# Fitting a nanobody to pig triokinase/FMN cyclase

The target is triokinase/FMN cyclase (TKFC) from the pig, Sus scrofa. The site is a stretch of helices with exposed hydrophobic side chains, bordered by glycine-containing loops and charged residues.

Target sequence: KQMVRVLERVCTTLLGLEDQLNALDRAAGDGDCGTTHSRAARAIQGWLKESPPPASPAQLLSKLSLLLLEKMGGSSGALYGLFLTAAAQPLKAKTDLAAWSAAMDAGLEAMQKYGKAAPGDRTMLDSLWAAGQELQAWKSPGANLLPVLTKALLENAEAAAEATKNMEAGAGRASYISSARLDQPDPGAVAAAAILRAILE

Starting nanobody: QLQLVESGGGLVQPGGSLRLSCEASGFTFDDYAMGWYRQAPGKQRELVAAIYDEGFTLYADSVKGRFTISRDNAKNTVYLQMNSLRPEDTAIYYCAATGFYQGASLKYWGKGTPVTVSS

A model of the two together, with the target as the first chain:
Amino acid sequence: KQMVRVLERVCTTLLGLEDQLNALDRAAGDGDCGTTHSRAARAIQGWLKESPPPASPAQLLSKLSLLLLEKMGGSSGALYGLFLTAAAQPLKAKTDLAAWSAAMDAGLEAMQKYGKAAPGDRTMLDSLWAAGQELQAWKSPGANLLPVLTKALLENAEAAAEATKNMEAGAGRASYISSARLDQPDPGAVAAAAILRAILE
Amino acid sequence: QLQLVESGGGLVQPGGSLRLSCEASGFTFDDYAMGWYRQAPGKQRELVAAIYDEGFTLYADSVKGRFTISRDNAKNTVYLQMNSLRPEDTAIYYCAATGFYQGASLKYWGKGTPVTVSS
Repeated sequence: KQMVRVLERVCTTLLGLEDQLNALDRAAGDGDCGTTHSRAARAIQGWLKESPPPASPAQLLSKLSLLLLEKMGGSSGALYGLFLTAAAQPLKAKTDLAAWSAAMDAGLEAMQKYGKAAPGDRTMLDSLWAAGQELQAWKSPGANLLPVLTKALLENAEAAAEATKNMEAGAGRASYISSARLDQPDPGAVAAAAILRAILE
Repeated sequence: QLQLVESGGGLVQPGGSLRLSCEASGFTFDDYAMGWYRQAPGKQRELVAAIYDEGFTLYADSVKGRFTISRDNAKNTVYLQMNSLRPEDTAIYYCAATGFYQGASLKYWGKGTPVTVSS
């Protein structure tokens, strides 16, 4: 029942970042990363007005994957769709912290294997990878350690997003764009870190 | 220039099967997620199935277990096998491509192939 509040917070966060993300995107892209994420946020808001979200995390992630692939568009929509589809699988049977760590790992593996992305390529994967590494280290923490894990996870994701300013576009997926250092963070990585913060606050 | 050409639609009885094909040209096929959408008269276009790679597919709930999406990268072709067809599957079916990389075009559409399921 808290899920609607989390999703609305994610949407509000993305809508508030539209101009910033578009500005960051102009350095190496079309200048529309913020607009694309706002489109996703509005699609989620519209969906929530018509239906309650599934109670099952696996069903929730699968529905979000469909929604983002259908409505968000662009490489971001394809990558989020890929991540969410893969992440939903480990959550079908269990939803404890170990299952969420497995879900994160599955999503990251899918993005790398099928999305042809890698850490260091200056993408949203950089932020998600950093979060996944922290989450993996805390597979079964005691309840009193969850605030410490959450803080570390968010700090790692945000630092990884900032560090993309020192990265060149990778030779693989990003070879059609600039390969030069841009001295600004990747907007997709910034958006991913902001989404994680909105979820875990 | 990216082009997508659908084929295989037609008239079929309830319970029957059809196989749709979509041949792509003008781009690096392997770098795109391929999808099938459909639009029934008076309704919005909806995503039916998507495929990132042979082992990674996504289906709308309404077609799970009945439809199978596949791709042949050597032929730049994506397929939709539609089994156990129902009257509510009647629609124009569109092939779509969505790029994985920054700067790729958002989405490309074919012209559509009509499917009618009726007695």

Every complex here is a computed model, and every outcome is a prediction rather than a measurement. Residues are numbered sequentially along each chain, not by an antibody scheme.

At the start, the binder's CDR2 loop covers target Leu66, Leu82 and Tyr114, while its framework Leu47 lies against target Leu66, Leu69 and Glu70. CDR1 forms a salt bridge with target Lys116, and CDR3 reaches target Gly74 and Arg173. Each mutant is built on the current lead, the best nanobody so far.

## 1. L58V/F100Q

Q: What do a shorter CDR2 side chain and a polar CDR3 residue do?

A: L58V/F100Q is predicted to be harmless, with no real gain. Binder Val58 trades target Leu66 for Leu69 and Thr85. Binder Gln100 hydrogen-bonds to the target's Tyr114 backbone, where phenylalanine only grazed the surface. The starting design remains the current lead.

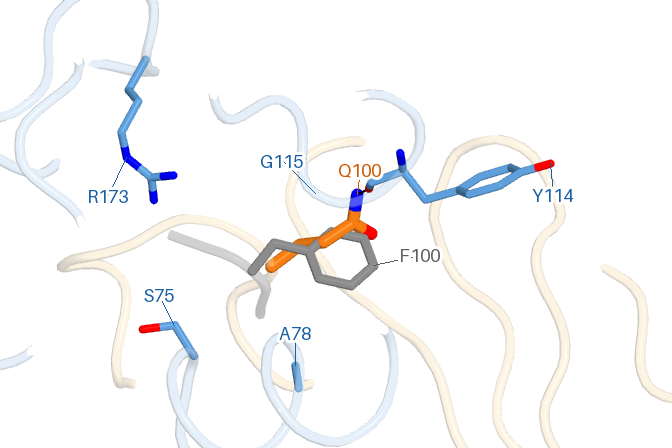
F100Q near target Ser75, Tyr114 and Arg173, with the old side chain gray, the new one orange and target residues blue. In every panel, a dashed line is a polar contact in that particular model; the text follows the consensus of the predictions, so the two can differ.

## 2. L58M/T98L

Q: How do a flexible methionine and an extra leucine fare?

A: L58M/T98L is about level by the score. Binder Met58 keeps target Leu66 and adds Ser65, Leu69 and Thr85, while binder position 98 moves from target Gly74 to Leu69. The nanobody settles into a different position, and the broader contact brings no net benefit. Neither mutation is kept.

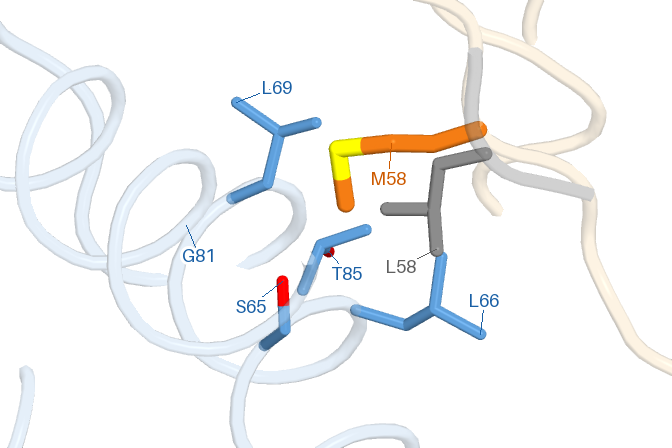
L58M beside target Ser65, Leu66, Leu69 and Thr85.

## 3. F56Y/L58I

Q: What if CDR2 gains a hydroxyl and moves a methyl branch?

A: F56Y/L58I is far more likely to bind, by the model, and becomes the current lead. Binder Tyr56 retains target Leu82, Thr85 and Tyr114 but releases Ala86 and Ala110. Binder Ile58 leaves target Leu66 for Leu69 and Thr85.

Elsewhere, binder Asp53 swaps target Tyr114 for a salt bridge with Lys116, binder Glu54 meets target Tyr114, and binder Tyr37 hydrogen-bonds to the target's Leu69 backbone. The pair may seat CDR2 better, though neither mutation can be credited alone.

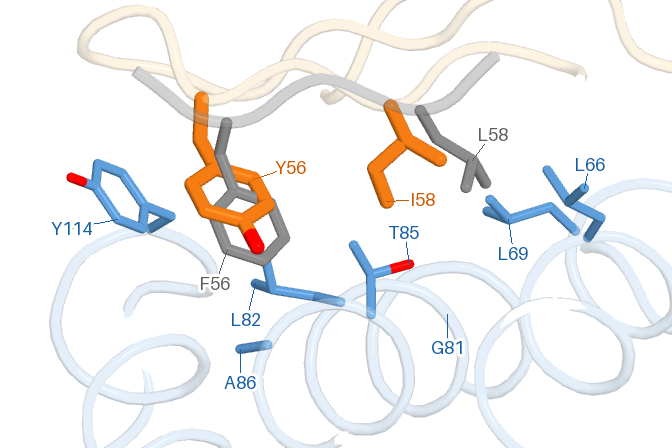
F56Y/L58I among target Leu66, Leu69, Leu82, Thr85 and Tyr114.

## 4. D53Y/F100T

Q: What happens when CDR2 gains a ring and CDR3 loses one?

A: The model finds D53Y/F100T about as likely to bind as the current lead, which stays. Binder Tyr53 still touches target Lys116 but cannot form the salt bridge. Binder Thr100 gives up target Ala78 and Leu79 and hydrogen-bonds to the Gly115 backbone. New bonds to the target backbone at Glu70 and Arg122 may help offset the losses.

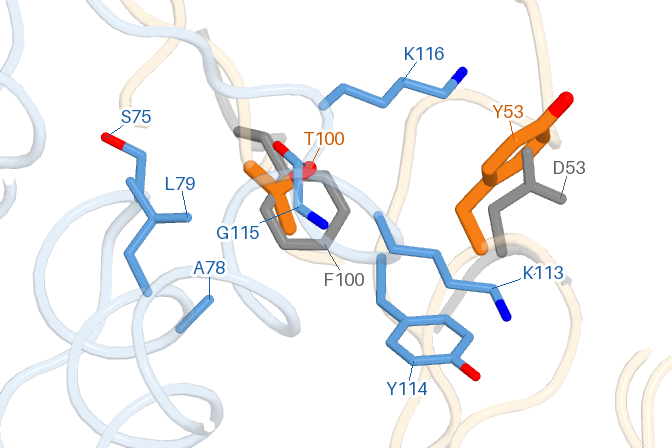
D53Y/F100T with target Ala78, Leu79, Gly115 and Lys116.

## 5. E54D/Y56F

Q: How does CDR2 respond to losing a methylene and a hydroxyl?

A: E54D/Y56F is predicted to be very harmful and is dropped. Binder Glu54 and Tyr56 both rest against target Tyr114 in the current lead, but the mutant cannot be placed reliably, so there are no new contacts to interpret. The starting design accommodates Phe56, which casts suspicion on the shorter Asp54 without isolating it.

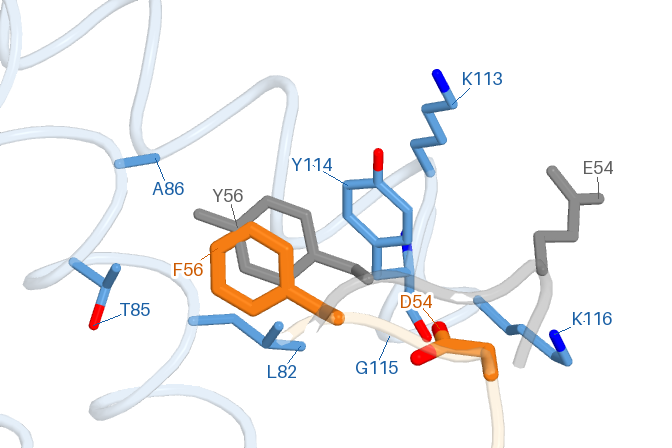
E54D/Y56F near target Leu82, Thr85, Tyr114 and Lys116.

## 6. A50T/G103Y

Q: What comes of enlarging two small residues?

A: A50T/G103Y makes little difference by the score and is set aside. Binder Thr50 just brushes target Leu69, where alanine had no consistent contact. Binder Tyr103 meets target Tyr176 in place of glycine's backbone bond to target Arg173. Binder Tyr101 picks up that arginine, but binder Tyr37 loses its hydrogen bond, so the changes may cancel.

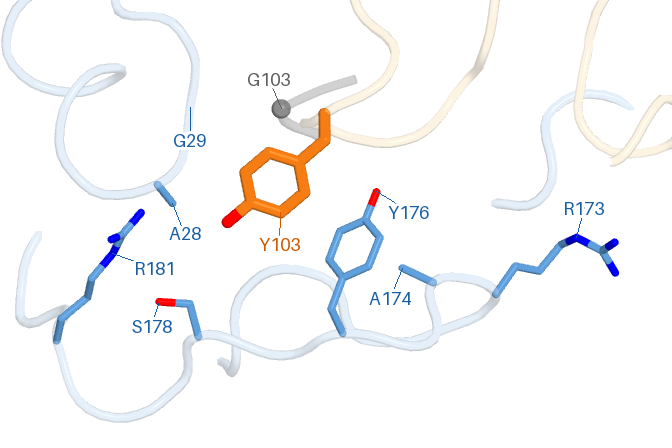
G103Y beside target Arg173, Ala174 and Tyr176.

## 7. A50V/K107N

Q: What about valine in CDR2, with one less charge in CDR3?

A: A50V/K107N is superior by the score and becomes the current lead. Unlike alanine, binder Val50 sits against target Leu69, and it plausibly suits that hydrophobic neighbor better than the polar threonine. Binder Asn107, like the lysine before it, only skims target Gly73 and Gly74. CDR3 also gains a backbone bond to target Arg173 and contact with Tyr176, so the benefit need not come from valine alone.

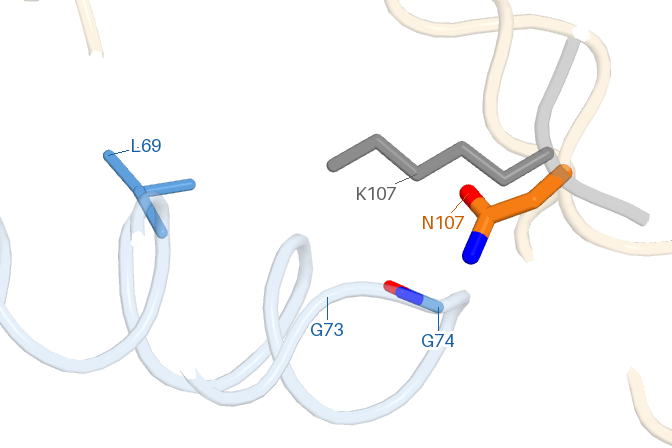
K107N near target Leu69, Gly73 and Gly74.

## 8. D53E/Y56M/N107L

Q: How does a longer acid combine with two nonpolar replacements?

A: By the model, D53E/Y56M/N107L is less likely to bind, so the current lead stands. Binder Glu53 keeps the salt bridge, Met56 reaches the same residues as tyrosine, and Leu107 stays peripheral. However, binder Glu54 loses target Tyr114, and CDR3 loses the contacts it just gained. A flexible methionine may support the interface less well than a ring, but the three effects cannot be separated.

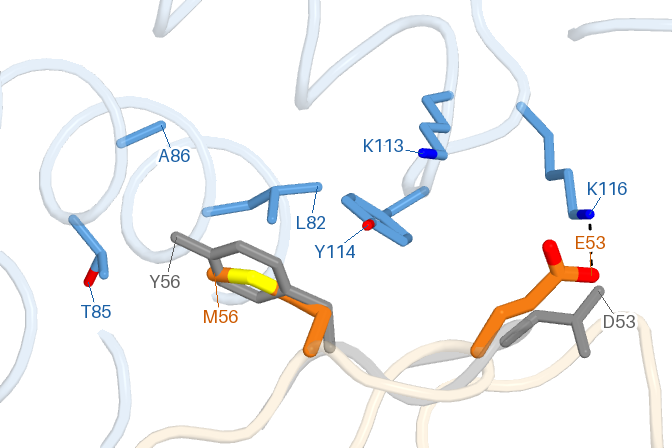
D53E/Y56M with target Leu82, Thr85, Tyr114 and Lys116.

## 9. E54F

Q: What does an aromatic ring do at binder position 54?

A: E54F is far inferior by the score and is discarded. Glutamate lies against target Tyr114, whereas the phenylalanine mutant yields no trustworthy arrangement of the complex. Together with mutant 5, this suggests that both glutamate's length and its polarity matter, although the mechanism remains unclear.

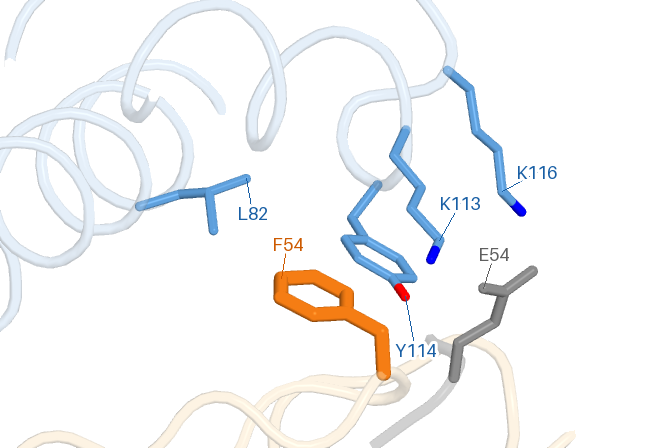
E54F near target Lys113, Tyr114 and Lys116.

## 10. F100W/Q102N/A104E

Q: How does CDR3 take a bigger ring, a shorter amide and an acid?

A: F100W/Q102N/A104E is predicted to be harmless but no help, and is not carried forward. Binder Trp100 adds target Ser75 and Lys116 to phenylalanine's contacts. Binder Asn102 meets target Tyr176, where glutamine made only glancing contacts. Binder position 104 leaves that tyrosine and bonds through its backbone to target Ser75. Again, covering more surface brings no advantage.

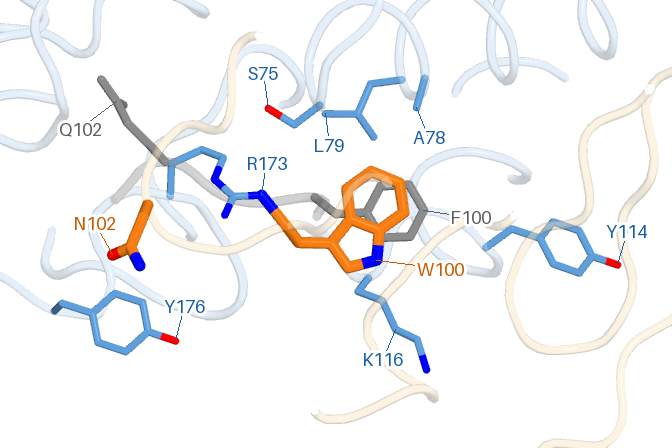
F100W/Q102N among target Ser75, Lys116, Arg173 and Tyr176.

## 11. D30S/F100L/A104S

Q: What do two serines and a leucine change?

A: D30S/F100L/A104S is predicted to be helpful and becomes the current lead. Binder Ser30, like aspartate, hardly engages target Lys116. Binder Leu100 keeps target Gly115 but lets go of Ala78, Leu79 and Arg173. Binder Ser104 exchanges target Tyr176 for backbone bonds to Ser75, and binder Asn107 now bonds to the target's Gly74 backbone.

CDR3 may fit this stretch better, yet Glu104 made the same backbone bonds without a gain, so those alone do not explain the result.

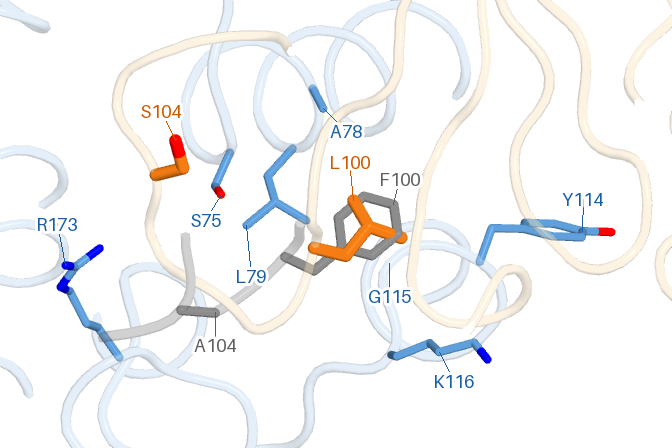
F100L/A104S near target Ser75, Ala78, Gly115 and Arg173.

## 12. Y52I

Q: What if a CDR2 tyrosine becomes isoleucine?

A: Y52I is inferior by the score and is not kept. Binder Ile52 still touches target Leu82 and Tyr114 but loses both the packing and the backbone hydrogen bond at Ala78. Nearby, binder Asp53 and Glu54 part from target Lys116 and Tyr114, respectively, while binder Tyr56 gains contacts. Tyrosine's reach and hydroxyl probably help hold the loop in position.

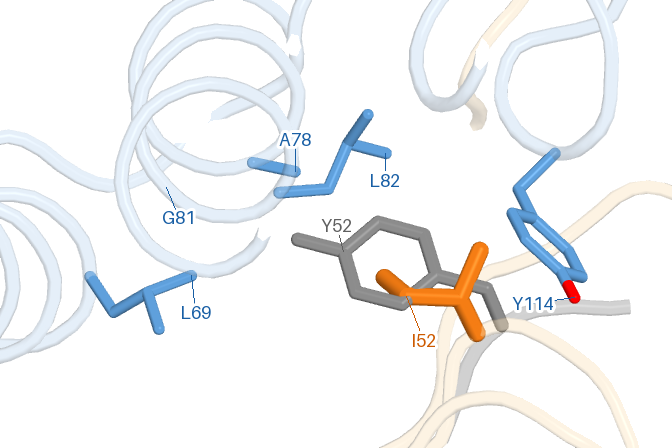
Y52I beside target Ala78, Leu82 and Tyr114.

## 13. L100H/G103L

Q: How does CDR3 handle a histidine, plus leucine in place of glycine?

A: L100H/G103L is slightly less likely to bind, by the model, leaving the current lead in place. Binder His100 keeps target Gly115 and adds a bond to the Tyr114 backbone. Binder Leu103 retains its backbone bond to target Ser75 and adds Gly172 and Arg173. Binder Tyr52 loses target Tyr114, but with so much gained, the contacts do not clearly explain the dip.

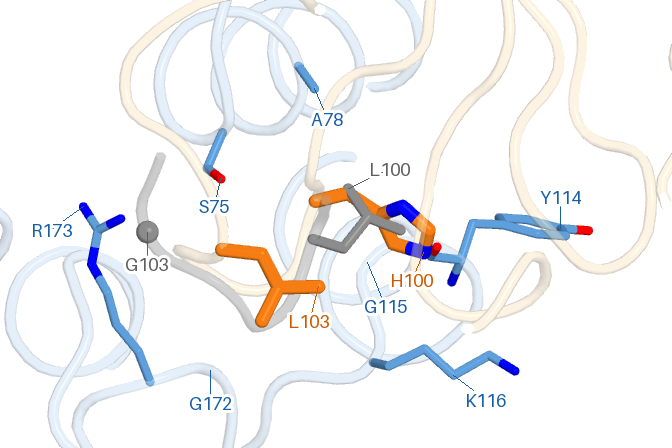
L100H/G103L with target Ser75, Tyr114, Gly172 and Arg173.

## 14. S30D/I58F/S104A

Q: What follows from reverting both serines and adding a ring to CDR2?

A: S30D/I58F/S104A is predicted to be strongly harmful and is rejected. Binder Asp30 remains marginal, and Ala104 keeps the backbone bonds to target Ser75. Binder Phe58 adds target Leu66, but binder Val50, Tyr52 and Asp53 lose their packing against target Leu69, Tyr114 and Lys116, respectively. The bulky ring may displace CDR2, though the reversions could contribute.

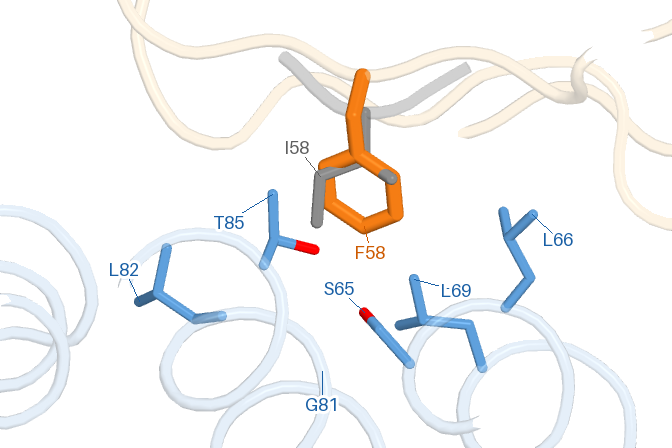
I58F among target Leu66, Leu69, Leu82 and Thr85.

## What this target wants

The best design is mutant 11, which carries D30S/A50V/F56Y/L58I/F100L/A104S/K107N and is far superior to the start by the score. Its interface is modelled with confidence.

Final nanobody: QLQLVESGGGLVQPGGSLRLSCEASGFTFSDYAMGWYRQAPGKQRELVAVIYDEGYTIYADSVKGRFTISRDNAKNTVYLQMNSLRPEDTAIYYCAATGLYQGSSLNYWGKGTPVTVSS

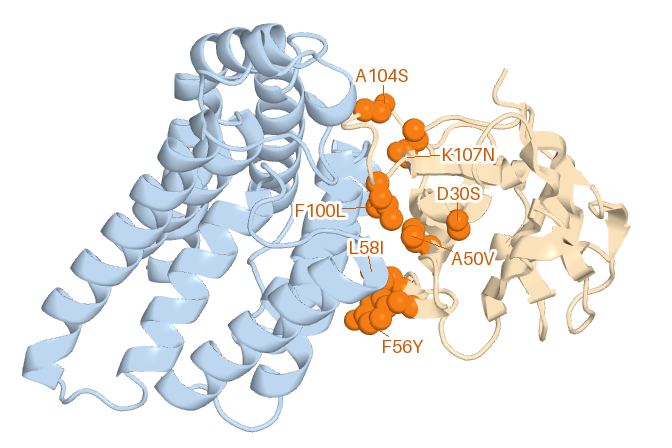
The final complex, with the target pale blue, the binder pale orange and side chains that differ from the start as orange spheres.

The predictions favor a binder anchored by CDR2. Modest hydrophobic side chains, Val50 and Ile58, join framework Leu47 around target Leu69. Binder Tyr52 and Tyr56 cover target Leu82 and Tyr114, and binder Glu54 flanks the latter. The clearest evidence is for binder Tyr52 and Glu54, each tested alone. The salt bridge from binder Asp53 appears replaceable.

In CDR3, the favored design bonds to target Gly74 and Ser75, largely through backbone atoms. Binder position 100 accepts varied side chains, and extra bulk in this loop brings no predicted gain.

The predictions argue against isoleucine at binder position 52 and phenylalanine at 54. Less directly, from combined mutations, they also disfavor aspartate at 54, methionine at 56 and phenylalanine at 58.